# Recognizing the histidine-bearing loop of a viral DUF559 domain

A histidine, able both to donate and to accept hydrogen bonds, lies in a loop of a viral DUF559 domain-containing protein. That loop, neighbouring loops and part of a helix formed the site for a 91-residue helical minibinder. Nothing was measured in a laboratory: a prediction model supplied the structures, and its score for the interface decided each outcome.

Target sequence: MAAKLSNVGQALQLLGFSYVTEHKFHPVRHWRFDYALPQLGIAIEYEGLYSKKSRHTSIKGFREDCRKYNEAALLGWVVIRVTNDMLKSGEVLDYLKKIQNVE

Starting binder: MSLREYGKRIFAALKNIEAIGDASGELLKLLAELAIEHSIDLAAESPDSLLRKLGIDPEKDMSPTVRRLFERYKKRGEEAAEIYIYYNRDQ

This is the structural model for those sequences.
């Protein structure tokens, strides 16, 4: 049965992950991950169409995203970025299954 | 905030993470603030030594799961304290 995924949360639920949304990870900045697996230190960021114009088309927004992800890495987070195409094609499930198989 | 109060809040944040609650950033902030306010070198403290300073008995008060989460987040807290110092640099 082909699952039609509307968001990353549905993919996480399908594979049985426990997760939180809008997860604060930084001691000072107000940055949040769209989805997080805090016990594993894994975050999933959805790179959707809705935010592209306000963040991805400005130099300032791009620089802030770089800082966010650099500091997430310094804090021990593995961040998986998921595009709309990866969601629609089911590619997101391939990445999540690999996390699931890492014991 | 006193060491005892930090201990209460840190333990509550750990329990929230154990229950897959949204407390990860709060715990890292608490560890950073603790380190700065009380002049604690998180990297030099063992997990047990730090817990005892906070009024938490690692053998009596913590399950093995919560203990392992603390060890993981203490390591992350070492970096969080450095980041906190960077962001609060006046000169």
């Amino acid at each position: 049965m082909a699952a039609k995924l509307s968001n990353v949360g549905q993919a996480l639920q399908l594979l049985g992950f426990s997760y939180v949304t809008e997860h604060k990870f930084h001691p000072v900045r107000h940055w949040r991950f769209d989805y997080a697996l805090p016990q594993l230190g894994i975050a999933i960021e959805y790179e959707g169409l809705y935010s592209k114009k306000s963040r991805h088309t400005s130099i300032k927004g791009f620089r802030e995203d770089c800082r966010k992800y650099n500091e997430a890495a310094l804090l021990g987070w593995v961040v998986i970025r998921v595009t709309n195409d990866m969601l629609k094609s089911g590619e997101v499930l391939d990445y999540l299954k690999k996390i699931q198989n890492v014991e | 905030m006193s060491l005892r109060e930090y201990g209460k809040r840190i333990f509550a944040a750990l329990k929230n993470i154990e229950a897959i609650g949204d407390a990860s950033g709060e715990l890292l902030k608490l560890l950073a603030e603790l380190a700065i306010e009380h002049s604690i070198d998180l990297a030099a403290e063992s997990p047990d030594s730090l817990l005892r300073k906070l009024g938490i008995d690692p053998e009596k008060d913590m399950s093995p799961t919560v203990r392992r989460l603390f060890e993981r987040y203490k390591k992350r807290g070492e970096e969080a304290a450095e980041i906190y110092i960077y962001y609060n640099r006046d000169q």

At the start, binder residues 17–29, running from helix 1 through a loop into helix 2, met target Ser18, Tyr19, His23, Lys24, Pro27, Pro38 and Gln39. Binder helix 4 stretched from target Gln39 past Leu75 to Val28 and Arg29. A script chose the mutations, all in the binder, and each step was built on and compared with the current lead, the best design to that point.

## Step 1: G25A

G25A was predicted to bind better and became the current lead. Gly25, in binder helix 2, had offered only a backbone hydrogen bond to the backbone of target Lys24. Alanine kept that bond and rested against target Lys24 and Phe25. Binder Asp22 also gained a bond to the target Lys24 backbone, while binder Ala80 lost touch with target Pro27. The added methyl group probably filled a small gap, and alanine also favors a helix more than glycine does.

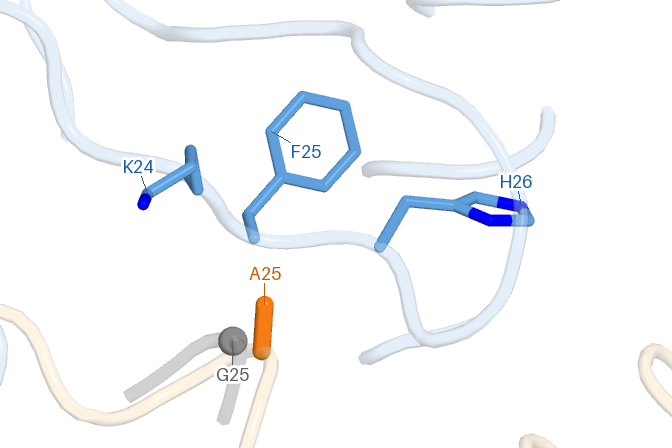
G25A is shown beside target Lys24, Phe25 and His26, with the old side chain in gray, the new one in orange and target residues in blue. Only one of the repeated predictions is pictured each time, with dashes for its possible hydrogen bonds; the text counts only contacts that most of the models share.

## Step 2: E18K, D22T and L69I

Together, E18K, D22T and L69I were predicted to bind far worse. The model could not place the variant confidently, leaving only the old contacts as evidence. Binder Glu18 (through its backbone) and Leu69 had engaged target Gln39, while binder Asp22 had bonded to target His23 and Lys24. Uncharged, branched threonine may have replaced that aspartate poorly, but no single mutation could be blamed.

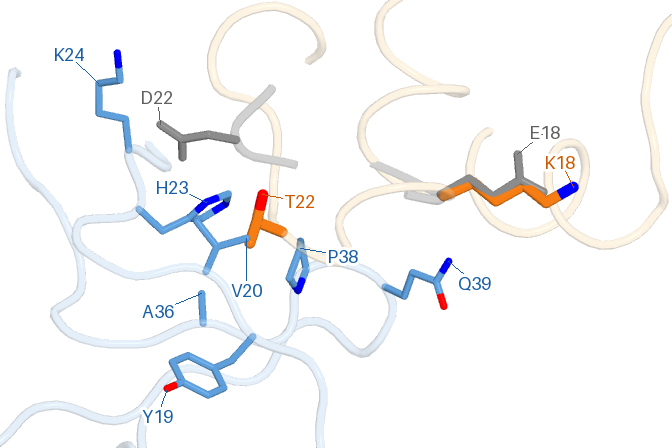
D22T and E18K are overlaid on the earlier pose near target His23, Lys24 and Gln39.

## Step 3: A19N and I20T

The pair A19N and I20T was far inferior by the score and gave no reliable pose. Ala19, at the end of binder helix 1, had made no lasting contact. Ile20, in the binder loop, had lain against target Ser18, Tyr19, Pro38 and Gln39, and threonine offered that patch less nonpolar surface.

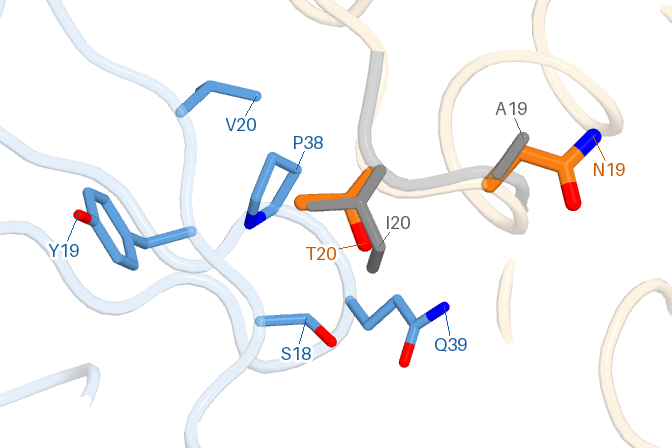
I20T and A19N are shown with target Ser18, Tyr19, Pro38 and Gln39.

## Step 4: I20T

On its own, I20T was expected to hurt greatly, and the binder's placement was again uncertain. This mutation was therefore enough to account for step 3. In this sequence background, the packing of binder Ile20 around target Tyr19 and Pro38 apparently could not be traded for a smaller, more polar side chain.

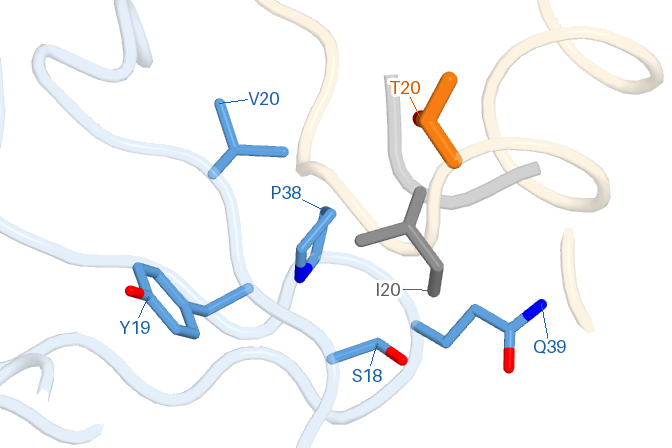
I20T is overlaid on the earlier pose beside target Ser18, Tyr19, Pro38 and Gln39.

## Step 5: G21P and L69I

With G21P and L69I, the design was predicted to bind much worse. Gly21, in the binder loop, had only brushed the target. Proline lay against target Val20 and made backbone hydrogen bonds with target His23 and Lys24, while binder Ile69 met target Gln39 as leucine had. However, binder Ile17 left target Pro38, binder Ile20 left target Ser18, and binder Glu18 bonded to target Gln39 through its side chain instead of its backbone. The rigid proline may have reshaped the loop, gaining local contacts at its neighbours' expense.

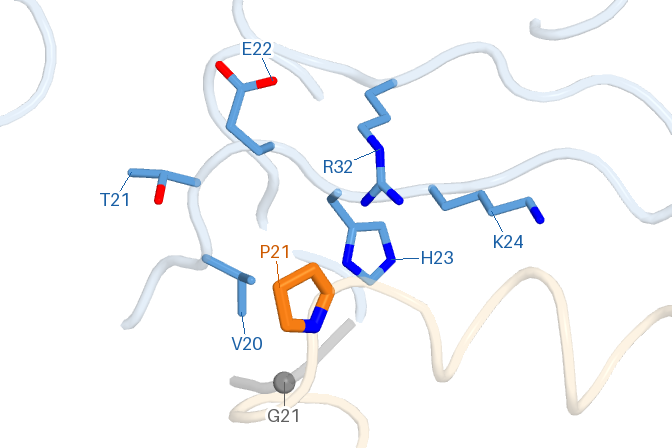
G21P is shown near target Val20, His23 and Lys24, with the old binder overlaid on the new pose.

## Step 6: E18K and A19N

Combining E18K with A19N was expected to hurt severely, and no dependable pose emerged. The old contacts explained little, since only the backbone of binder residue 18 had bonded to target Gln39 and binder Ala19 had no stable partner. Asparagine, a weaker helix former, may have unsettled the end of helix 1.

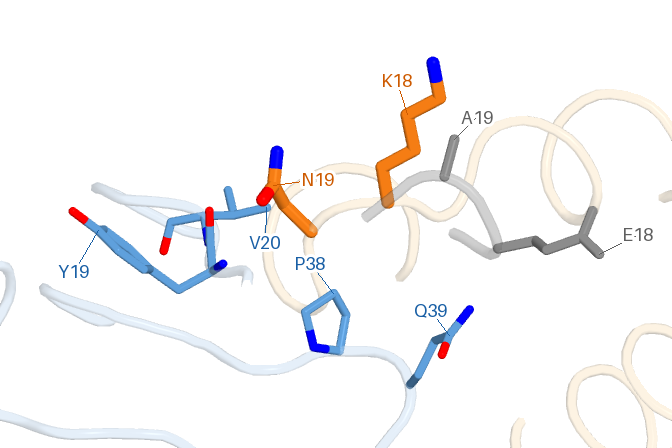
E18K and A19N are overlaid on the earlier pose near target Tyr19, Pro38 and Gln39.

## Step 7: E18Y and R76I

The variant carrying E18Y and R76I was far inferior by the score, with its pose unresolved. Arg76, in binder helix 4, had leaned on target Leu75 and bonded to its backbone. Branched isoleucine may have fitted awkwardly there, or the tyrosine ring at binder position 18 may have disturbed the backbone bond to target Gln39.

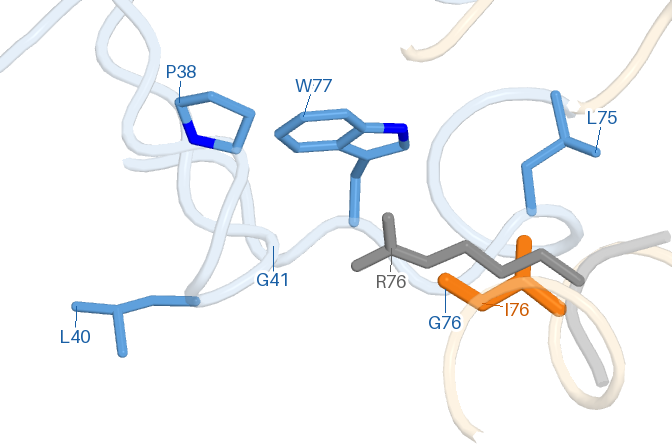
R76I is overlaid on the earlier pose near target Leu75, Gly76 and Trp77.

## Step 8: D22N, A25P and R72L

D22N, A25P and R72L were predicted to bind far worse, and the complex could not be modelled with confidence. Binder Arg72 had only grazed target Gln39, so the other mutations were likelier causes. Asparagine removed a negative charge beside target His23 and Lys24. Proline, lacking an amide hydrogen, may have broken the backbone pairing between binder residue 25 and target Lys24.

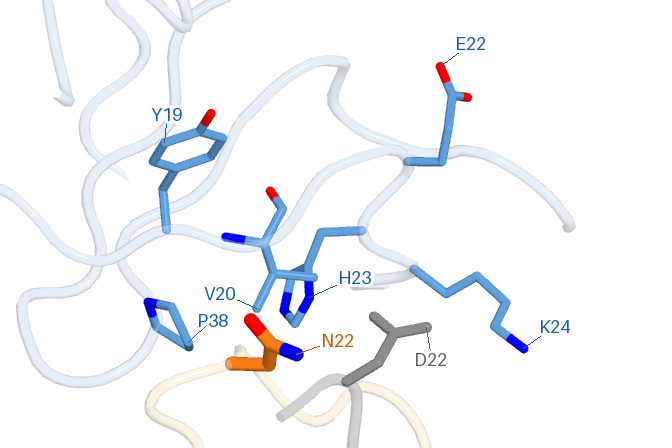
D22N is overlaid on the earlier pose beside target Glu22, His23 and Lys24.

## Step 9: A19N, I20Y and D22N

A19N, I20Y and D22N were together expected to hurt badly, and they yielded no trustworthy pose. Tyrosine at binder position 20 may have been too large for the space by target Tyr19 and Pro38. Either asparagine could also have contributed.

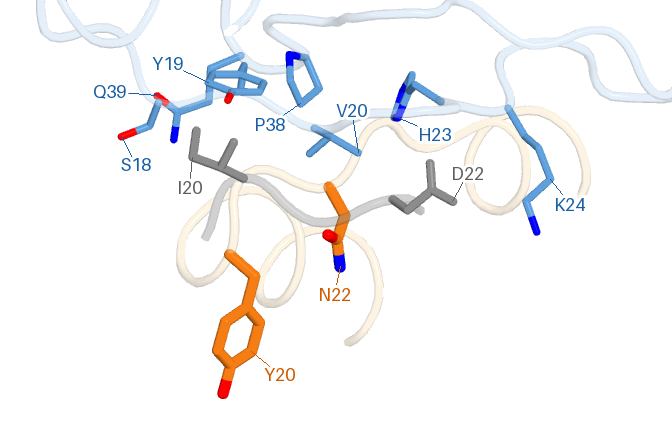
I20Y and D22N are overlaid on the earlier pose near target Tyr19, His23, Lys24 and Pro38.

## Step 10: I20V, S24R and Y73F

The design with I20V, S24R and Y73F was predicted to bind far worse and could not be positioned reliably. Valine trimmed the packing side chain in the binder loop. Arginine replaced binder Ser24, a small hydrogen-bonding partner of target His23, with a long cation. Phenylalanine lacked the hydroxyl with which binder Tyr73 had reached the backbone of target Pro38. Any of these could have mattered.

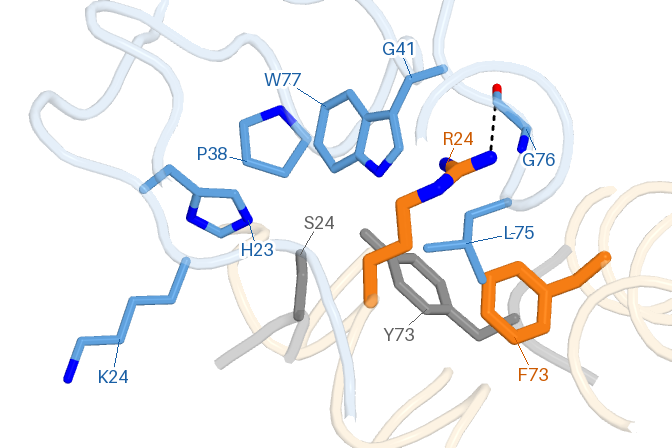
S24R and Y73F are shown with target His23, Lys24 and Pro38.

## Step 11: R76P and Y87F

By the score, R76P with Y87F was far inferior, and its pose was uncertain. Proline probably distorted binder helix 4 opposite target Leu75. Binder Tyr87 had nestled among target His26, Val28, Arg29 and Glu71, hydrogen bonding to the last two. Phenylalanine kept the ring but had no hydroxyl for those polar partners.

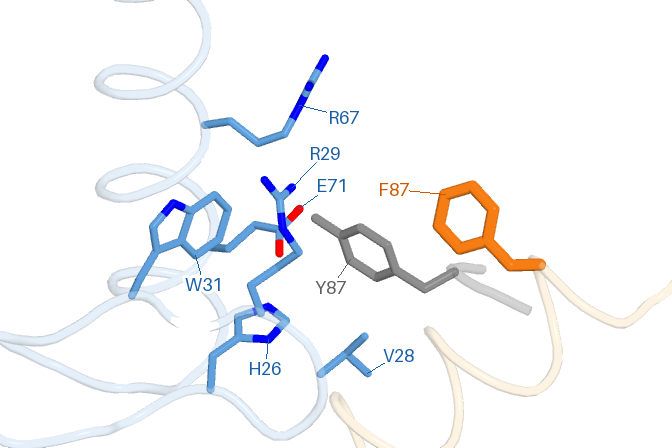
Y87F is overlaid on the earlier pose among target His26, Val28, Arg29 and Glu71.

## Step 12: D22S and Y73F

D22S with Y73F was expected to hurt greatly, leaving no credible pose. Serine was shorter than binder Asp22 and uncharged, and so perhaps a poorer partner for target His23 and Lys24. Binder residue 73 again lost its hydroxyl for the target Pro38 backbone. The two effects could not be separated.

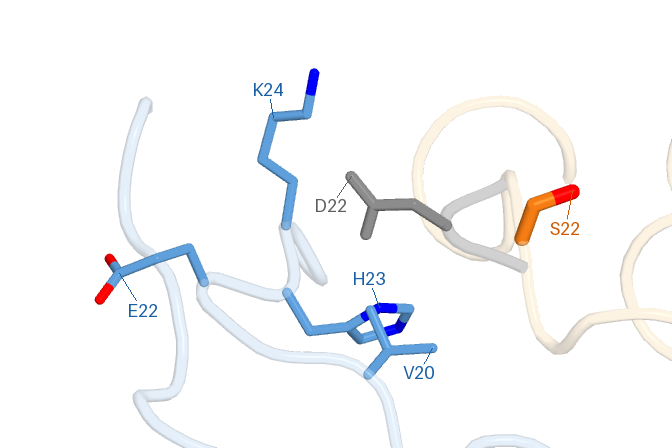
D22S is overlaid on the earlier pose beside target Glu22, His23 and Lys24.

## Step 13: A25L and Y84K

A25L and Y84K produced a design predicted to bind much worse, with no settled placement. Where binder Ala25 had fitted against target Lys24 and Phe25, leucine may have forced the backbones apart. Lysine also put a charge where the ring of binder Tyr84 had covered nonpolar target Val28.

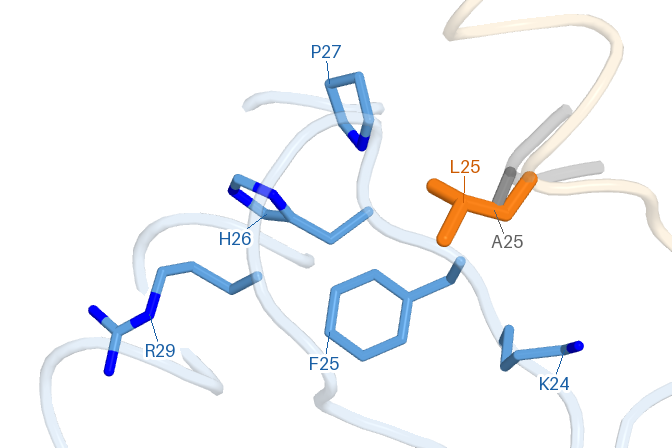
A25L is overlaid on the earlier pose near target Lys24, Phe25 and Pro27.

## Step 14: E18K, I20T and R76A

Together, E18K, I20T and R76A were predicted to bind far better, and all three entered the current lead. Binder Lys18 kept the backbone bond to target Gln39. Binder Thr20 still lay against target Ser18, Tyr19 and Pro38, though no longer against Gln39. Binder Ala76 only skimmed target Leu75, giving up the arginine's hydrogen bond.

These reduced contacts did not explain the gain. Removing the bulky arginine may have let helix 4 settle differently, but that was not tested alone. I20T had been strongly unfavorable by itself in step 4, so its effect evidently depended on the accompanying mutations.

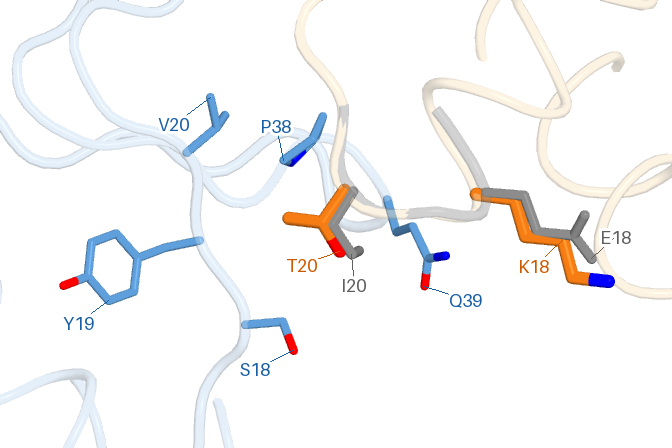
I20T and E18K are shown with target Ser18, Tyr19, Pro38 and Gln39.

## Step 15: K29Q and E79L

The pair K29Q and E79L was inferior by the score. Gln29, in binder helix 2, stayed against target Pro27 and added a bond to its backbone. Leu79, in binder helix 4, touched target Leu74 as glutamate had. Elsewhere, binder Lys18 lost its backbone bond to target Gln39, and binder Asp22 lost a salt bridge with target Lys24. Those losses may have outweighed the new bond.

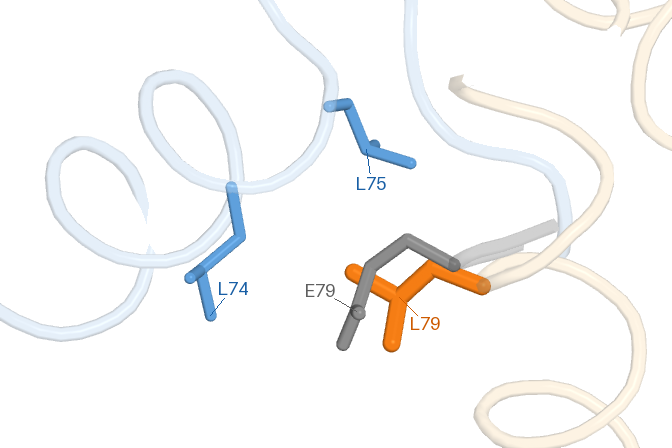
E79L is shown beside target Leu74 and Leu75.

## Step 16: R72M and Y73M

R72M and Y73M were expected to hurt severely, and the model found no convincing pose. Binder Arg72 had lightly touched target residues 38–41, and binder Tyr73 had bonded to the backbone of target Pro38. Two methionines probably left this stretch of target backbone without suitable polar partners.

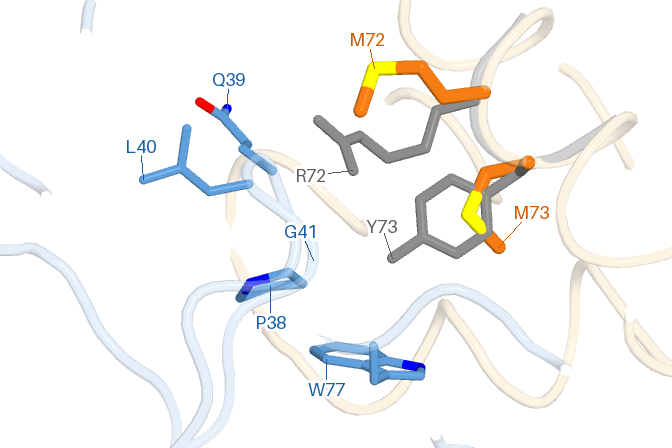
R72M and Y73M are overlaid on the earlier pose near target Pro38, Gln39, Leu40 and Gly41.

## Step 17: T20L

T20L was predicted to bind far worse and had no reliable pose. Binder Thr20 had fitted against target Ser18, Tyr19 and Pro38, so extra hydrophobicity alone did not suit this patch. Isoleucine and threonine, each accepted in its own background, both branch at the beta carbon. Leucine branches farther out, which suggested that shape mattered, although step 4 had shown that branching was not sufficient.

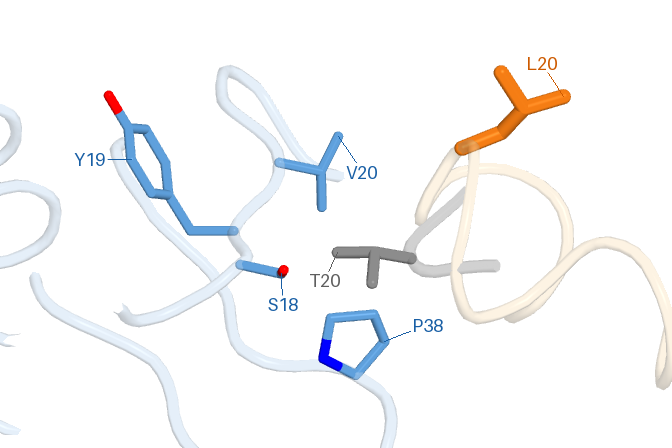
T20L is overlaid on the earlier pose beside target Ser18, Tyr19, Val20 and Pro38.

## Step 18: L69I and N88H

With L69I and N88H, the design was predicted to bind better and became the current lead. Both lay in binder helix 4. Ile69 kept the contact with target Gln39, and His88 rested on target Val28, whereas asparagine had made no lasting contact. Binder Ile17 also gained packing on target Gln39, while binder Arg72 reached target Gly41 and bonded to the backbone of target Leu75. Better coverage of the valine and a small adjustment of the helix were both plausible causes, and neither mutation was isolated.

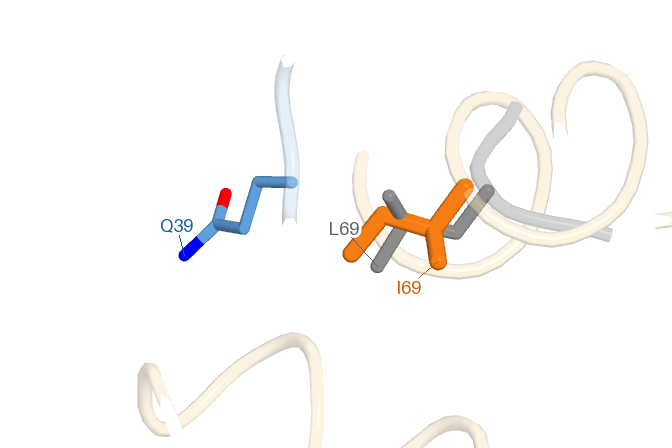
L69I is shown beside target Gln39.

## The resulting design

The best design overall came from step 18 and carried E18K, I20T, G25A, L69I, R76A and N88H. It was predicted to bind far better than the starting binder, with a confidently modelled interface.

Final binder: MSLREYGKRIFAALKNIKATGDASAELLKLLAELAIEHSIDLAAESPDSLLRKLGIDPEKDMSPTVRRIFERYKKAGEEAAEIYIYYHRDQ

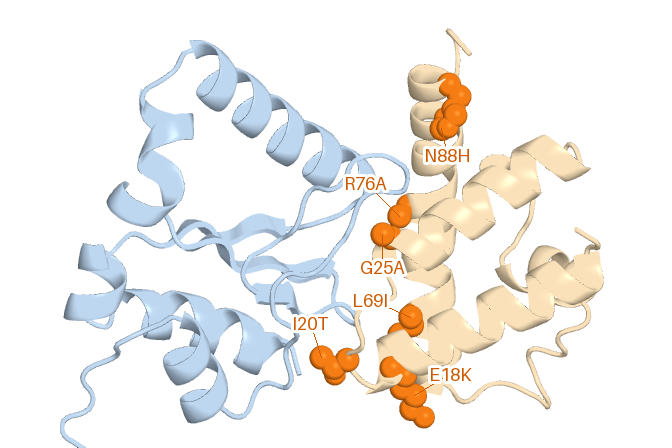
The whole final complex is shown with the target in pale blue, the binder in pale orange and the side chains that differ from the start as orange spheres.

## What this target wants from a binder

At target His23, Lys24 and Phe25, the predictions favored small side chains and close backbone pairing: binder Asp22 and Ser24 for hydrogen bonds, and Ala25 for packing. The patch around target Tyr19 and Pro38 took a compact, beta-branched residue at binder position 20, with threonine favored only alongside Lys18 and Ala76.

Along binder helix 4, the favored design used Ile69 against target Gln39, Arg72 and Tyr73 to bond to the target backbone, and Ala76 and Ile83 against target Leu75. The rings of binder Tyr84, Tyr87 and His88 covered target Val28, and the Tyr87 hydroxyl served target Arg29 and Glu71.

The predictions disfavored variants that introduced proline at binder positions 21, 25 or 76, put leucine or tyrosine at 20, added bulk at 24 or 25, replaced Asp22, or removed the hydroxyl at 73 or 87. Most of these mutations were tested only in groups, so the warnings apply most firmly to the combinations tried.